Designing a minibinder against a DUF4399 domain protein

The surface this binder covers is a stretch of beta strands, with neighboring loops and a bit of helix, on a DUF4399 domain-containing protein from Pseudomonadota. Every structure and binding change here comes from a computer model judging predicted interfaces, not from measurement.

The target sequence is: MPLALRPPFTLALVVFGCLAASTQGATDTNPPPAILPLASEVAPRIIAYPPLAEPLARGVVIIQYRTEHARIMPVFGKEAGEVSPRLGHLHVTVDDWKGTWAHTSEDPIILVGLVPGPHRILLEVADPTHKILTSTTVNFVVPATKPADAPHMDEGHAVKP

The 63-residue binder starts as: MERRFKVVGNSIILEGDGKSRMLQSPKLIELYTPEELKKMSEEELIEVAREVLTEEQFRVFMS

The predicted pose of the binder on its target:
Amino acid sequence: MPLALRPPFTLALVVFGCLAASTQGATDTNPPPAILPLASEVAPRIIAYPPLAEPLARGVVIIQYRTEHARIMPVFGKEAGEVSPRLGHLHVTVDDWKGTWAHTSEDPIILVGLVPGPHRILLEVADPTHKILTSTTVNFVVPATKPADAPHMDEGHAVKP
Amino acid sequence: MERRFKVVGNSIILEGDGKSRMLQSPKLIELYTPEELKKMSEEELIEVAREVLTEEQFRVFMS
Repeated sequence: MPLALRPPFTLALVVFGCLAASTQGATDTNPPPAILPLASEVAPRIIAYPPLAEPLARGVVIIQYRTEHARIMPVFGKEAGEVSPRLGHLHVTVDDWKGTWAHTSEDPIILVGLVPGPHRILLEVADPTHKILTSTTVNFVVPATKPADAPHMDEGHAVKP
Repeated sequence: MERRFKVVGNSIILEGDGKSRMLQSPKLIELYTPEELKKMSEEELIEVAREVLTEEQFRVFMS
């Protein structure tokens, strides 16, 4: 039974929102709802897209994303955590590296200099007190680069001002 | 918006204008320890980025 040469890489392709069968009335043609307690807001979602292919071929990883039911802003603290509609930010972790950084805008996540090979980016939606609400993972492969584009001749040893 | 450099492990992160860009390169890992990077000034970190990135990667990182 050793047919593992082609493990299904993207097996969990959520093409069907079988769970979203009752989305009637999801489009808001009405005025915005009144501010609601956070407990009655829909749980946050994050949707991340594969890195843009052309930049990736050149070693530049650009990951677009969006969130639902969490507004991504650089606002923190206990009182911000009680605001509705919900505020939040992302925690971004690369592979199994130690350390996570905050991404506080809706702009794409941009990574440069990653080594060739497979990588995994964990994107976590956090509330303003850094509690993790939901997450997603973006998997991709940085292609092996042929250094047709040699590093620039800026030989001034990078640590000099 | 004020830009800000952070060092997280062997990664250099530049934040500013609502954007966040991370640099990690095999060359960076070979040249510097995290402790060395954490001691560097902004100007030093920029020159490290220039040393380890291609011109295009550097423009993207600094944009």

Mutations always name binder residues. Each mutant is built on, and compared with, the best design so far, called the incumbent.

Glu55 and Glu56, in the binder's fourth helix, have no dependable contacts because the model cannot confidently place the starting design. Is it true that Glu55→Ser with Glu56→Trp would leave binding unaffected? Yes, predicted binding is essentially unchanged, and the starting design stays. Trp56 rests against the target's Arg58 and Val60 while Ser55 finds no regular partner, for no apparent net gain.

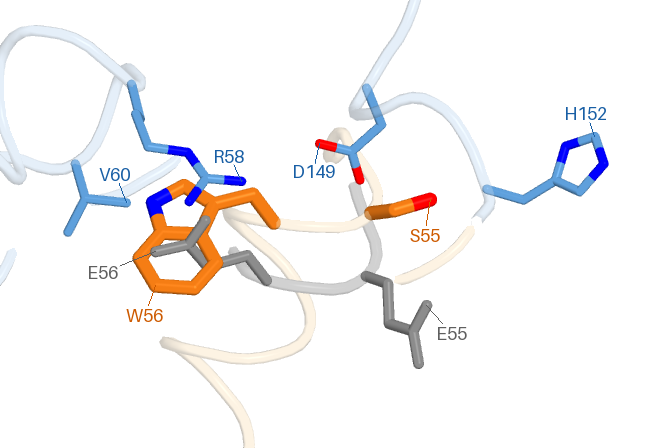
Glu56→Trp and Glu55→Ser near the target's Arg58 and Val60, with old side chains gray, new ones orange and target residues blue, as in all the close-ups. The close-ups each come from a single predicted structure, whose polar contacts are dashed; a bond that most other predictions lack is treated as absent in the text.

Pro26, in the binder's first helix, likewise has no known partner. Would Pro26→Phe disrupt binding? Yes, modelled binding weakens. The mutant cannot be placed reliably either, so contacts offer no explanation, though proline often suits the start of a helix.

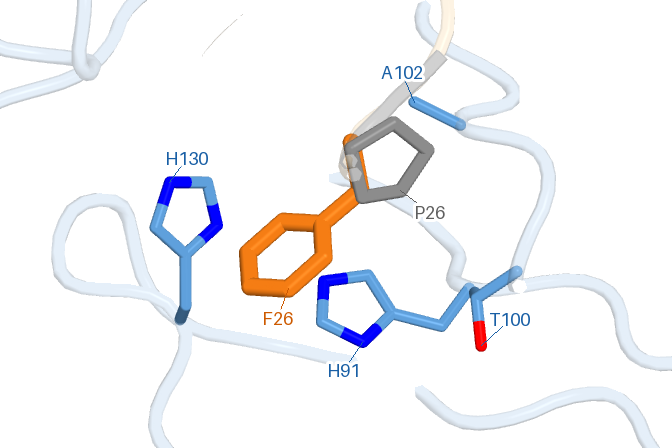
Pro26→Phe with the target's His91, Thr100, Ala102 and His130, the old binder overlaid on the new pose.

Gly16 sits in the second strand of this still unplaced binder. Is the design improved by Gly16→Arg? It appears so: predicted binding rises, and the mutant becomes the incumbent. Arg16 makes no lasting target contact, so the benefit may be indirect, perhaps because arginine supports a strand better than flexible glycine.

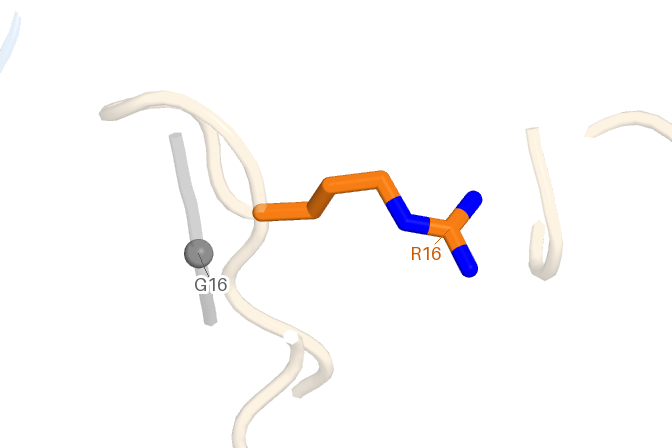
Gly16→Arg, with no target residue near enough to draw.

In the incumbent, the binder's Glu56 lies against the target's Arg58 and forms a salt bridge with it. How would binding shift with Glu56→Ile? It is predicted to weaken, and Glu56 stays. The model can no longer place the binder confidently. Losing the charge pair is a plausible cause; the earlier tryptophan may have cost nothing because that design had no settled pose to lose.

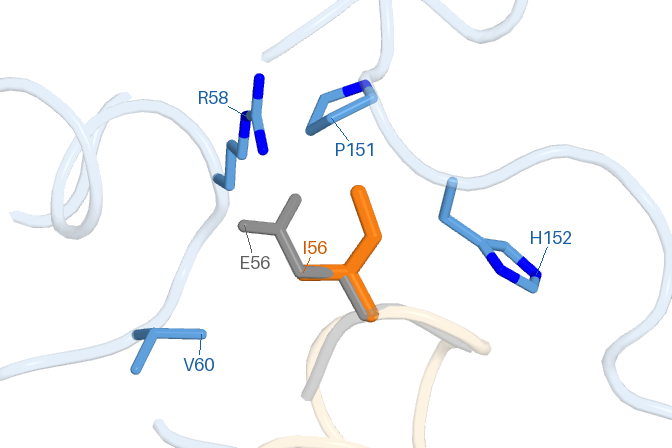
Glu56→Ile beside the target's Arg58 and Val60.

Neither Ile12, in the binder's second strand, nor Ile29, in its first helix, touches the target consistently. Does Ile12→Leu with Ile29→Asn raise, lower or preserve binding? The pair raises predicted binding and is carried forward. Leu12 stays out of contact and Asn29 only grazes the target's Trp97. However, the binder's Lys6 and Val8 now pack against the target's Trp101, and its Pro26 against the target's Trp97. The binder may be better seated, though neither mutation can be credited alone.

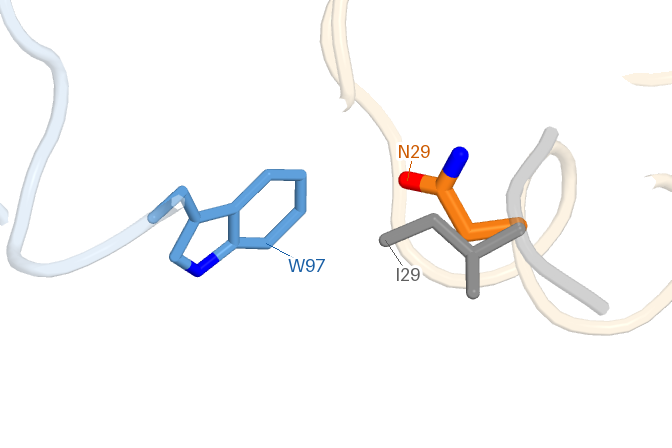
Ile29→Asn near the target's Trp97.

The binder's Lys6, in the first strand, leans on the target's Trp101, and its Val60, in the fourth helix, meets the target's own Val60. Is it true that Lys6→Glu with Val60→Leu would leave binding unaffected? No, computed binding drops sharply. No reliable pose remains. An acid may sit poorly against the tryptophan ring, or leucine may crowd a snug contact.

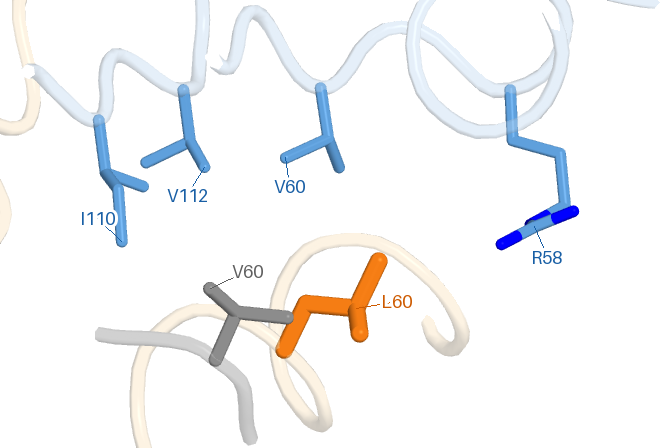
Val60→Leu among the target's Arg58, Val60, Ile110 and Val112.

Ser11 begins the binder's second strand and has no stable target contact. Would Ser11→Gly disrupt binding? No, it enhances predicted binding and is kept. Gly11 has no partner either, but the binder's Met22 gains contact with the target's Ile109. Glycine tolerates unusual backbone angles and may ease the adjoining turn.

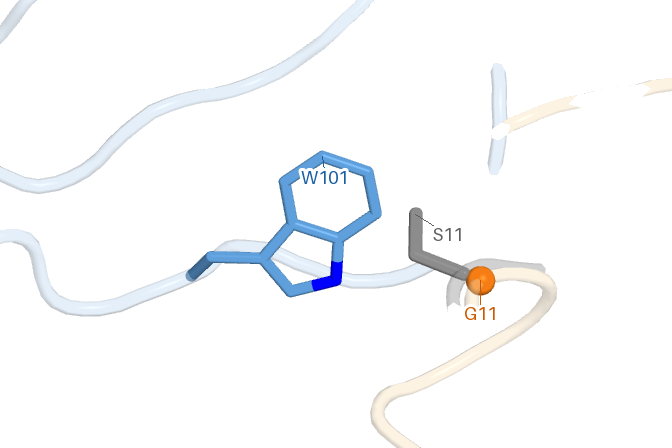
Ser11→Gly near the target's Trp101.

Leu23, in the binder's third strand, packs against the target's Val112. Is the binder improved by Leu23→Tyr? It appears not; modelled binding worsens greatly. Tyr23 still reaches the target's Val112, but the pose shifts. Despite new contacts elsewhere, the binder's Ser25 loses its packing and hydrogen bond with the target's Gly113, and its Met22 leaves the target's Ile109. The ring is probably too bulky here.

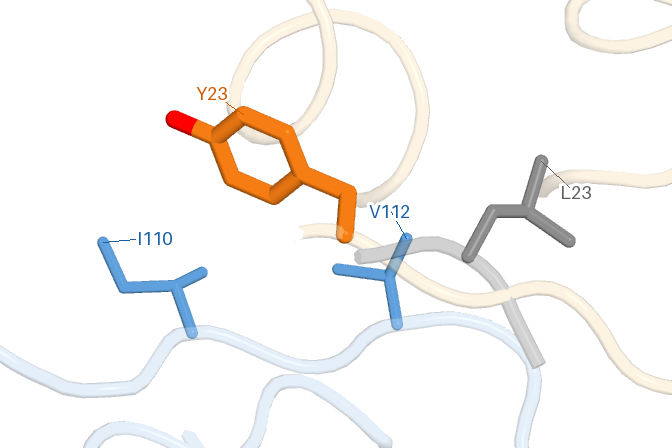
Leu23→Tyr beside the target's Ile110 and Val112, the old binder overlaid on the new pose.

Asn10, in the binder's first turn, rests on the target's Trp97 and shares a backbone hydrogen bond with the target's Lys98. How would binding shift with Asn10→Trp? It is expected to weaken substantially. Trp10 holds neither contact, and the binder's Met22, Ser25 and Pro26 also lose interactions. New hydrogen bonds from its Gly18 and Ser20 do not compensate. Asparagine favors tight turns, and tryptophan may distort this one.

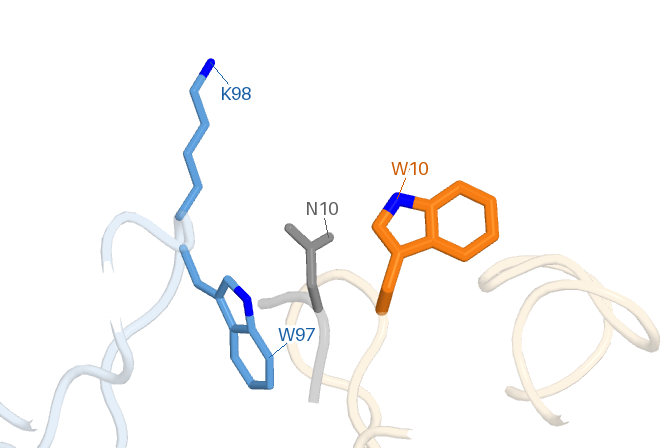
Asn10→Trp beside the target's Trp97 and Lys98.

The binder's Val8, in the first strand, touches the target's Trp101, while its Leu23 sits on the target's Val112. Does Val8→Ile with Leu23→Phe raise, lower or preserve binding? It lowers predicted binding markedly. Ile8 keeps its partner, but Phe23 lies against the target's Gly113 instead, and the binder's Met22 loses the target's Ile109. Together with the tyrosine result, this suggests that rings fit position 23 badly, though Ile8 may contribute.

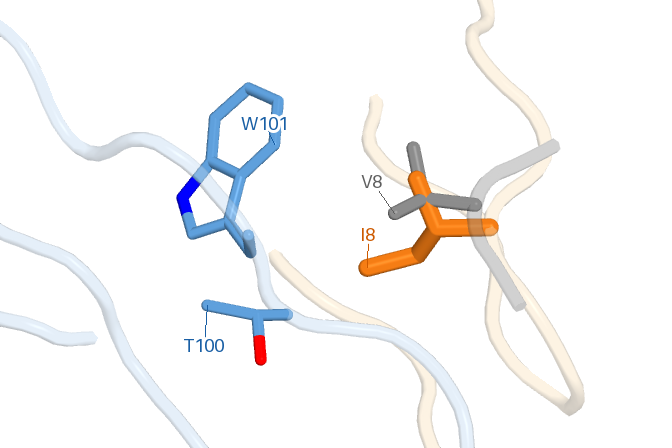
Val8→Ile next to the target's Thr100 and Trp101.

In the binder's loops, Gly9 brushes the target's Lys98 and Gly99, and Gly18 brushes the target's Ser105 and Asp107. Is it true that Gly9→Arg with Gly18→Ala would leave binding unaffected? No, computed binding falls steeply. The placement becomes uncertain. One of these turns may need glycine's flexibility, but the pair cannot show which.

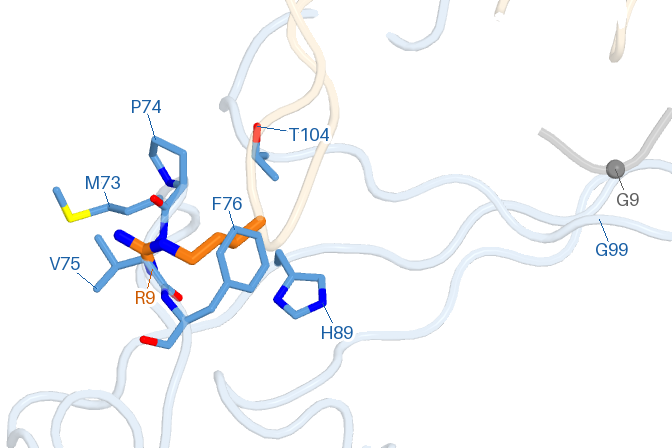
Gly9→Arg overlaid on the earlier design's pose, with target residues including Pro74, Phe76 and Gly99.

The binder's Asn29 makes only glancing contact with the target's Trp97. Would Asn29→Leu disrupt binding? Yes, predicted binding declines. Leu29 finds no steady partner, the pose moves, and the binder's Met22 parts from the target's Ile109. Like the original isoleucine, leucine may be too greasy for a position at the rim of the interface.

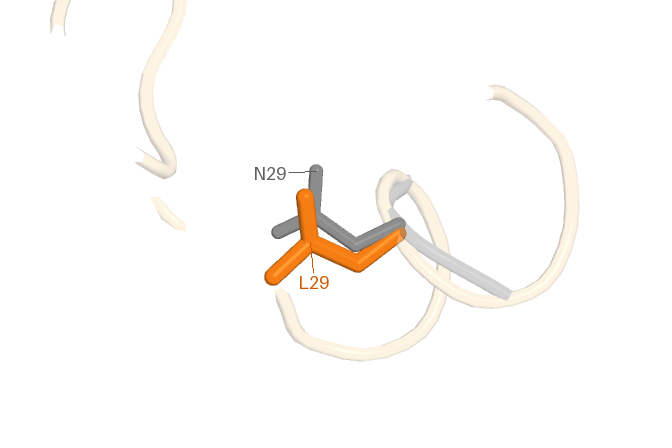
Asn29→Leu, the old binder overlaid on the new pose, with no target residue close enough to show.

The incumbent thus still has Asn29 skimming the target's Trp97. Is it improved by Asn29→His? It appears not; predicted binding hardly changes, and asparagine stays. His29 keeps the light touch, although the binder's Ser25 loses its hydrogen bond to the target's Gly113. Another polar, largely uncharged side chain seems acceptable here.

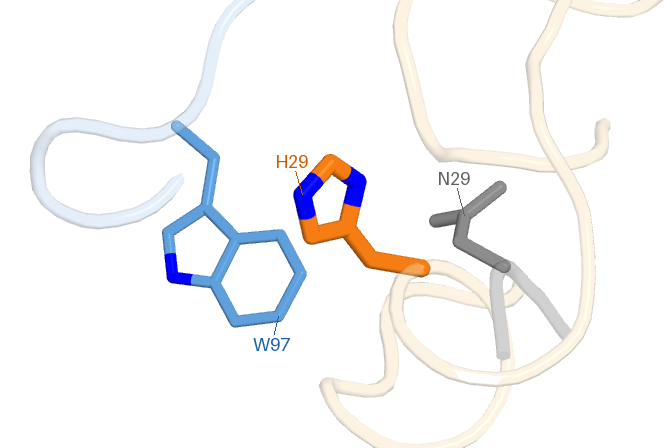
Asn29→His near the target's Trp97.

Ser20, in the binder's third strand, lightly touches the target's His103 and Ile110, as its Asn29 does the target's Trp97. How would binding shift with Ser20→Glu and Asn29→Asp? It would likely weaken, by the model's estimate. Glu20 merely grazes the same residues and the target's Ala102, Asp29 loses contact, and the binder's Met22 leaves the target's Ile109. Neither acid finds a salt bridge, which may account for the decline.

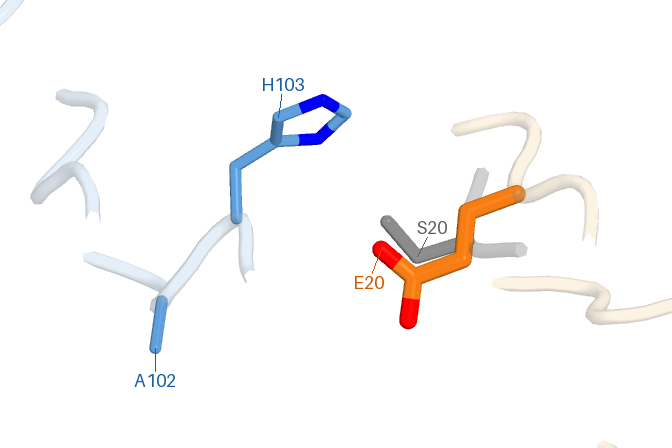
Ser20→Glu beside the target's Ala102 and His103.

The binder's Gln24, in the third strand, packs against the target's Val94, Trp97 and Trp101 and makes backbone hydrogen bonds with the target's Val112 and Leu114. Its Glu56 pairs with the target's Arg58. Does Gln24→Glu with Glu56→Asp raise, lower or preserve binding? It lowers modelled binding severely. Asp56 keeps the salt bridge and Glu24 the backbone bonds, but of its packing partners Glu24 retains only Trp97. The pose shifts, trading several other contacts. A charge in this hydrophobic hollow is the likelier cause, although the shorter Asp56 could also matter.

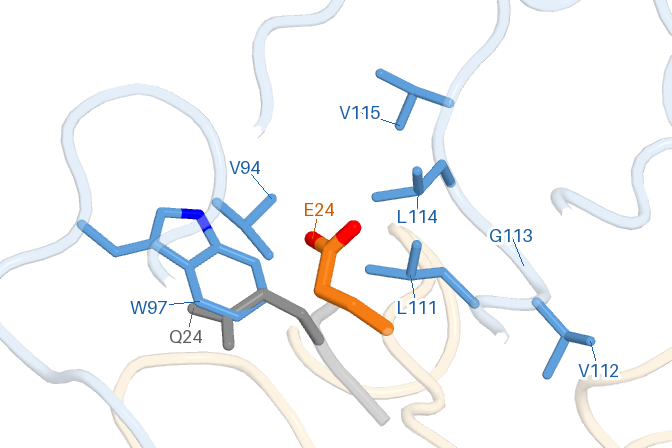
Gln24→Glu among the target's Val94, Trp97, Leu111, Val112 and Leu114.

The binder's Val8 rests on the target's Trp101, and its Arg21, in the third strand, on the target's Ile110. Is it true that Val8→Asp with Arg21→Met would leave binding unaffected? No, predicted binding drops a long way. The model finds no trustworthy pose. Aspartate suits neither a strand nor a tryptophan face, though losing Arg21 may share the blame.

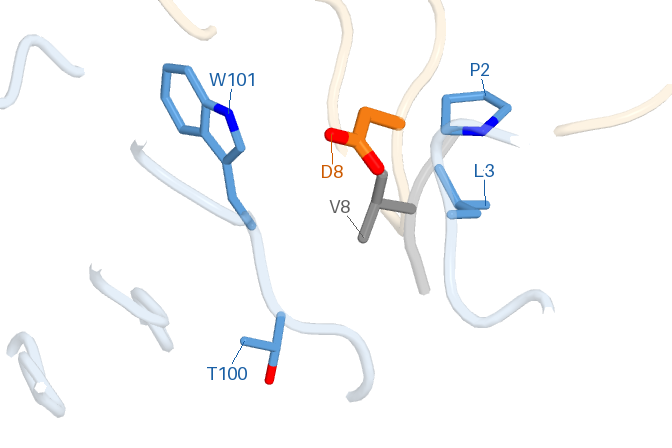
Val8→Asp near the target's Thr100 and Trp101.

The binder's Gln24 still lies among the target's Val94, Trp97 and Trp101, while its Arg59, in the fourth helix, has no regular partner. Would Gln24→Ile with Arg59→Glu disrupt binding? No, predicted binding improves, and both are carried forward. Ile24 keeps the backbone bonds and packs against the target's Val94, Trp97, Leu111 and Leu114; Glu59 stays out of contact. The binder's Gln57 moves its hydrogen bond from the backbone of the target's Gly59 to that of Arg58. The binder's Met22 loses the target's Ile109, so that contact seems dispensable. Nonpolar, strand-favoring isoleucine plausibly suits the hollow, though its effect is not isolated.

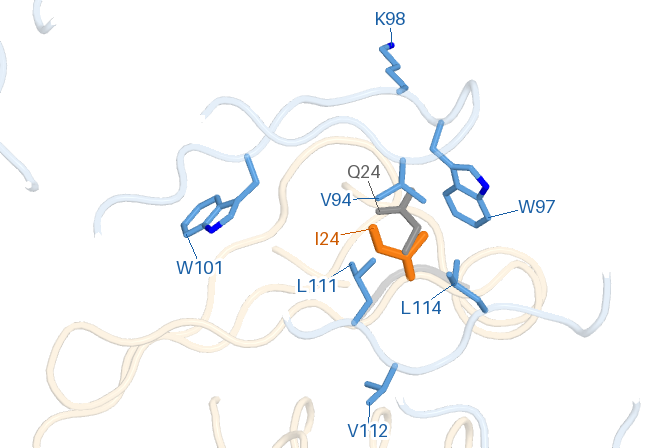
Gln24→Ile amid the target's Val94, Trp97, Trp101, Leu111 and Leu114.

The binder's Lys6 lies on the target's Trp101, and its Gly18 just reaches the target's Ser105. Is the binder improved by Lys6→Val with Gly18→Tyr? It appears so: computed binding strengthens, and both are kept. Val6 stays on the tryptophan, while Tyr18 packs against the target's Pro74 and hydrogen bonds through its backbone to the target's Ser105. The binder's Val8, Gln57 and Val60 gain contacts, while its Asn10 loses a backbone bond and its Pro26 leaves the target's Trp97. Added nonpolar packing may explain the gain. Since position 18 accepts tyrosine, Gly9→Arg becomes the likelier cause of the earlier glycine pair's decline.

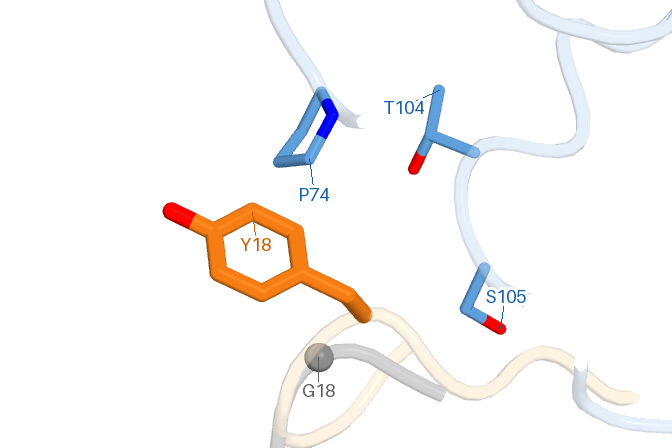
Gly18→Tyr beside the target's Pro74, Thr104 and Ser105.

This mutant is the best overall, with a confidently modelled interface and far better predicted binding than the start. It carries Lys6→Val, Ser11→Gly, Ile12→Leu, Gly16→Arg, Gly18→Tyr, Gln24→Ile, Ile29→Asn and Arg59→Glu.

Its sequence is: MERRFVVVGNGLILERDYKSRMLISPKLNELYTPEELKKMSEEELIEVAREVLTEEQFEVFMS

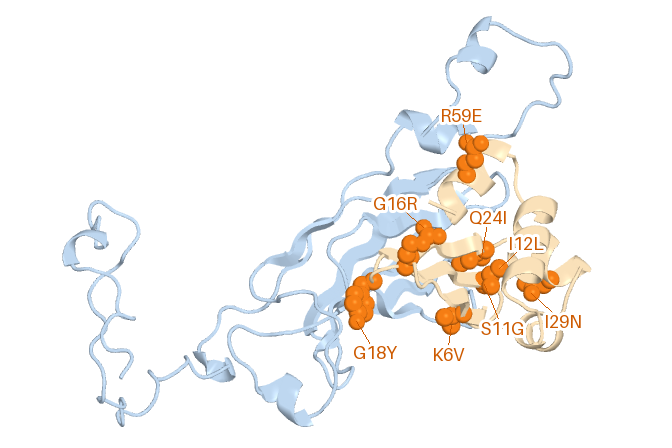
The final complex, with the target pale blue, the binder pale orange and side chains that differ from the start shown as orange spheres.

The predictions favor a binder that lays a strand along the target's Ile110 to Leu114, with backbone hydrogen bonds from binder positions 22 and 24. Nonpolar side chains there, methionine and isoleucine, fill the patch formed by the target's Val92, Val94, Trp97, Trp101, Leu111 and Leu114. Leucine at binder position 23 covers the target's Val112, and Ser25 bonds to the target's Gly113.

Around that strand, the model favors valines at binder positions 6 and 8 against the target's Trp101, tyrosine at 18 against the target's Pro74, and glutamate at 56 facing the target's Arg58. Away from the core, it prefers Gly9, Asn10 and Gly11 around the binder's first turn, Arg16 in its second strand and a neutral polar residue at 29. It argues against rings at 23, tryptophan at 10, phenylalanine at 26, leucine at 29 and isoleucine at 56. Acids at binder positions 6, 8, 20, 24 and 29 also look best avoided, although that advice rests on paired mutations.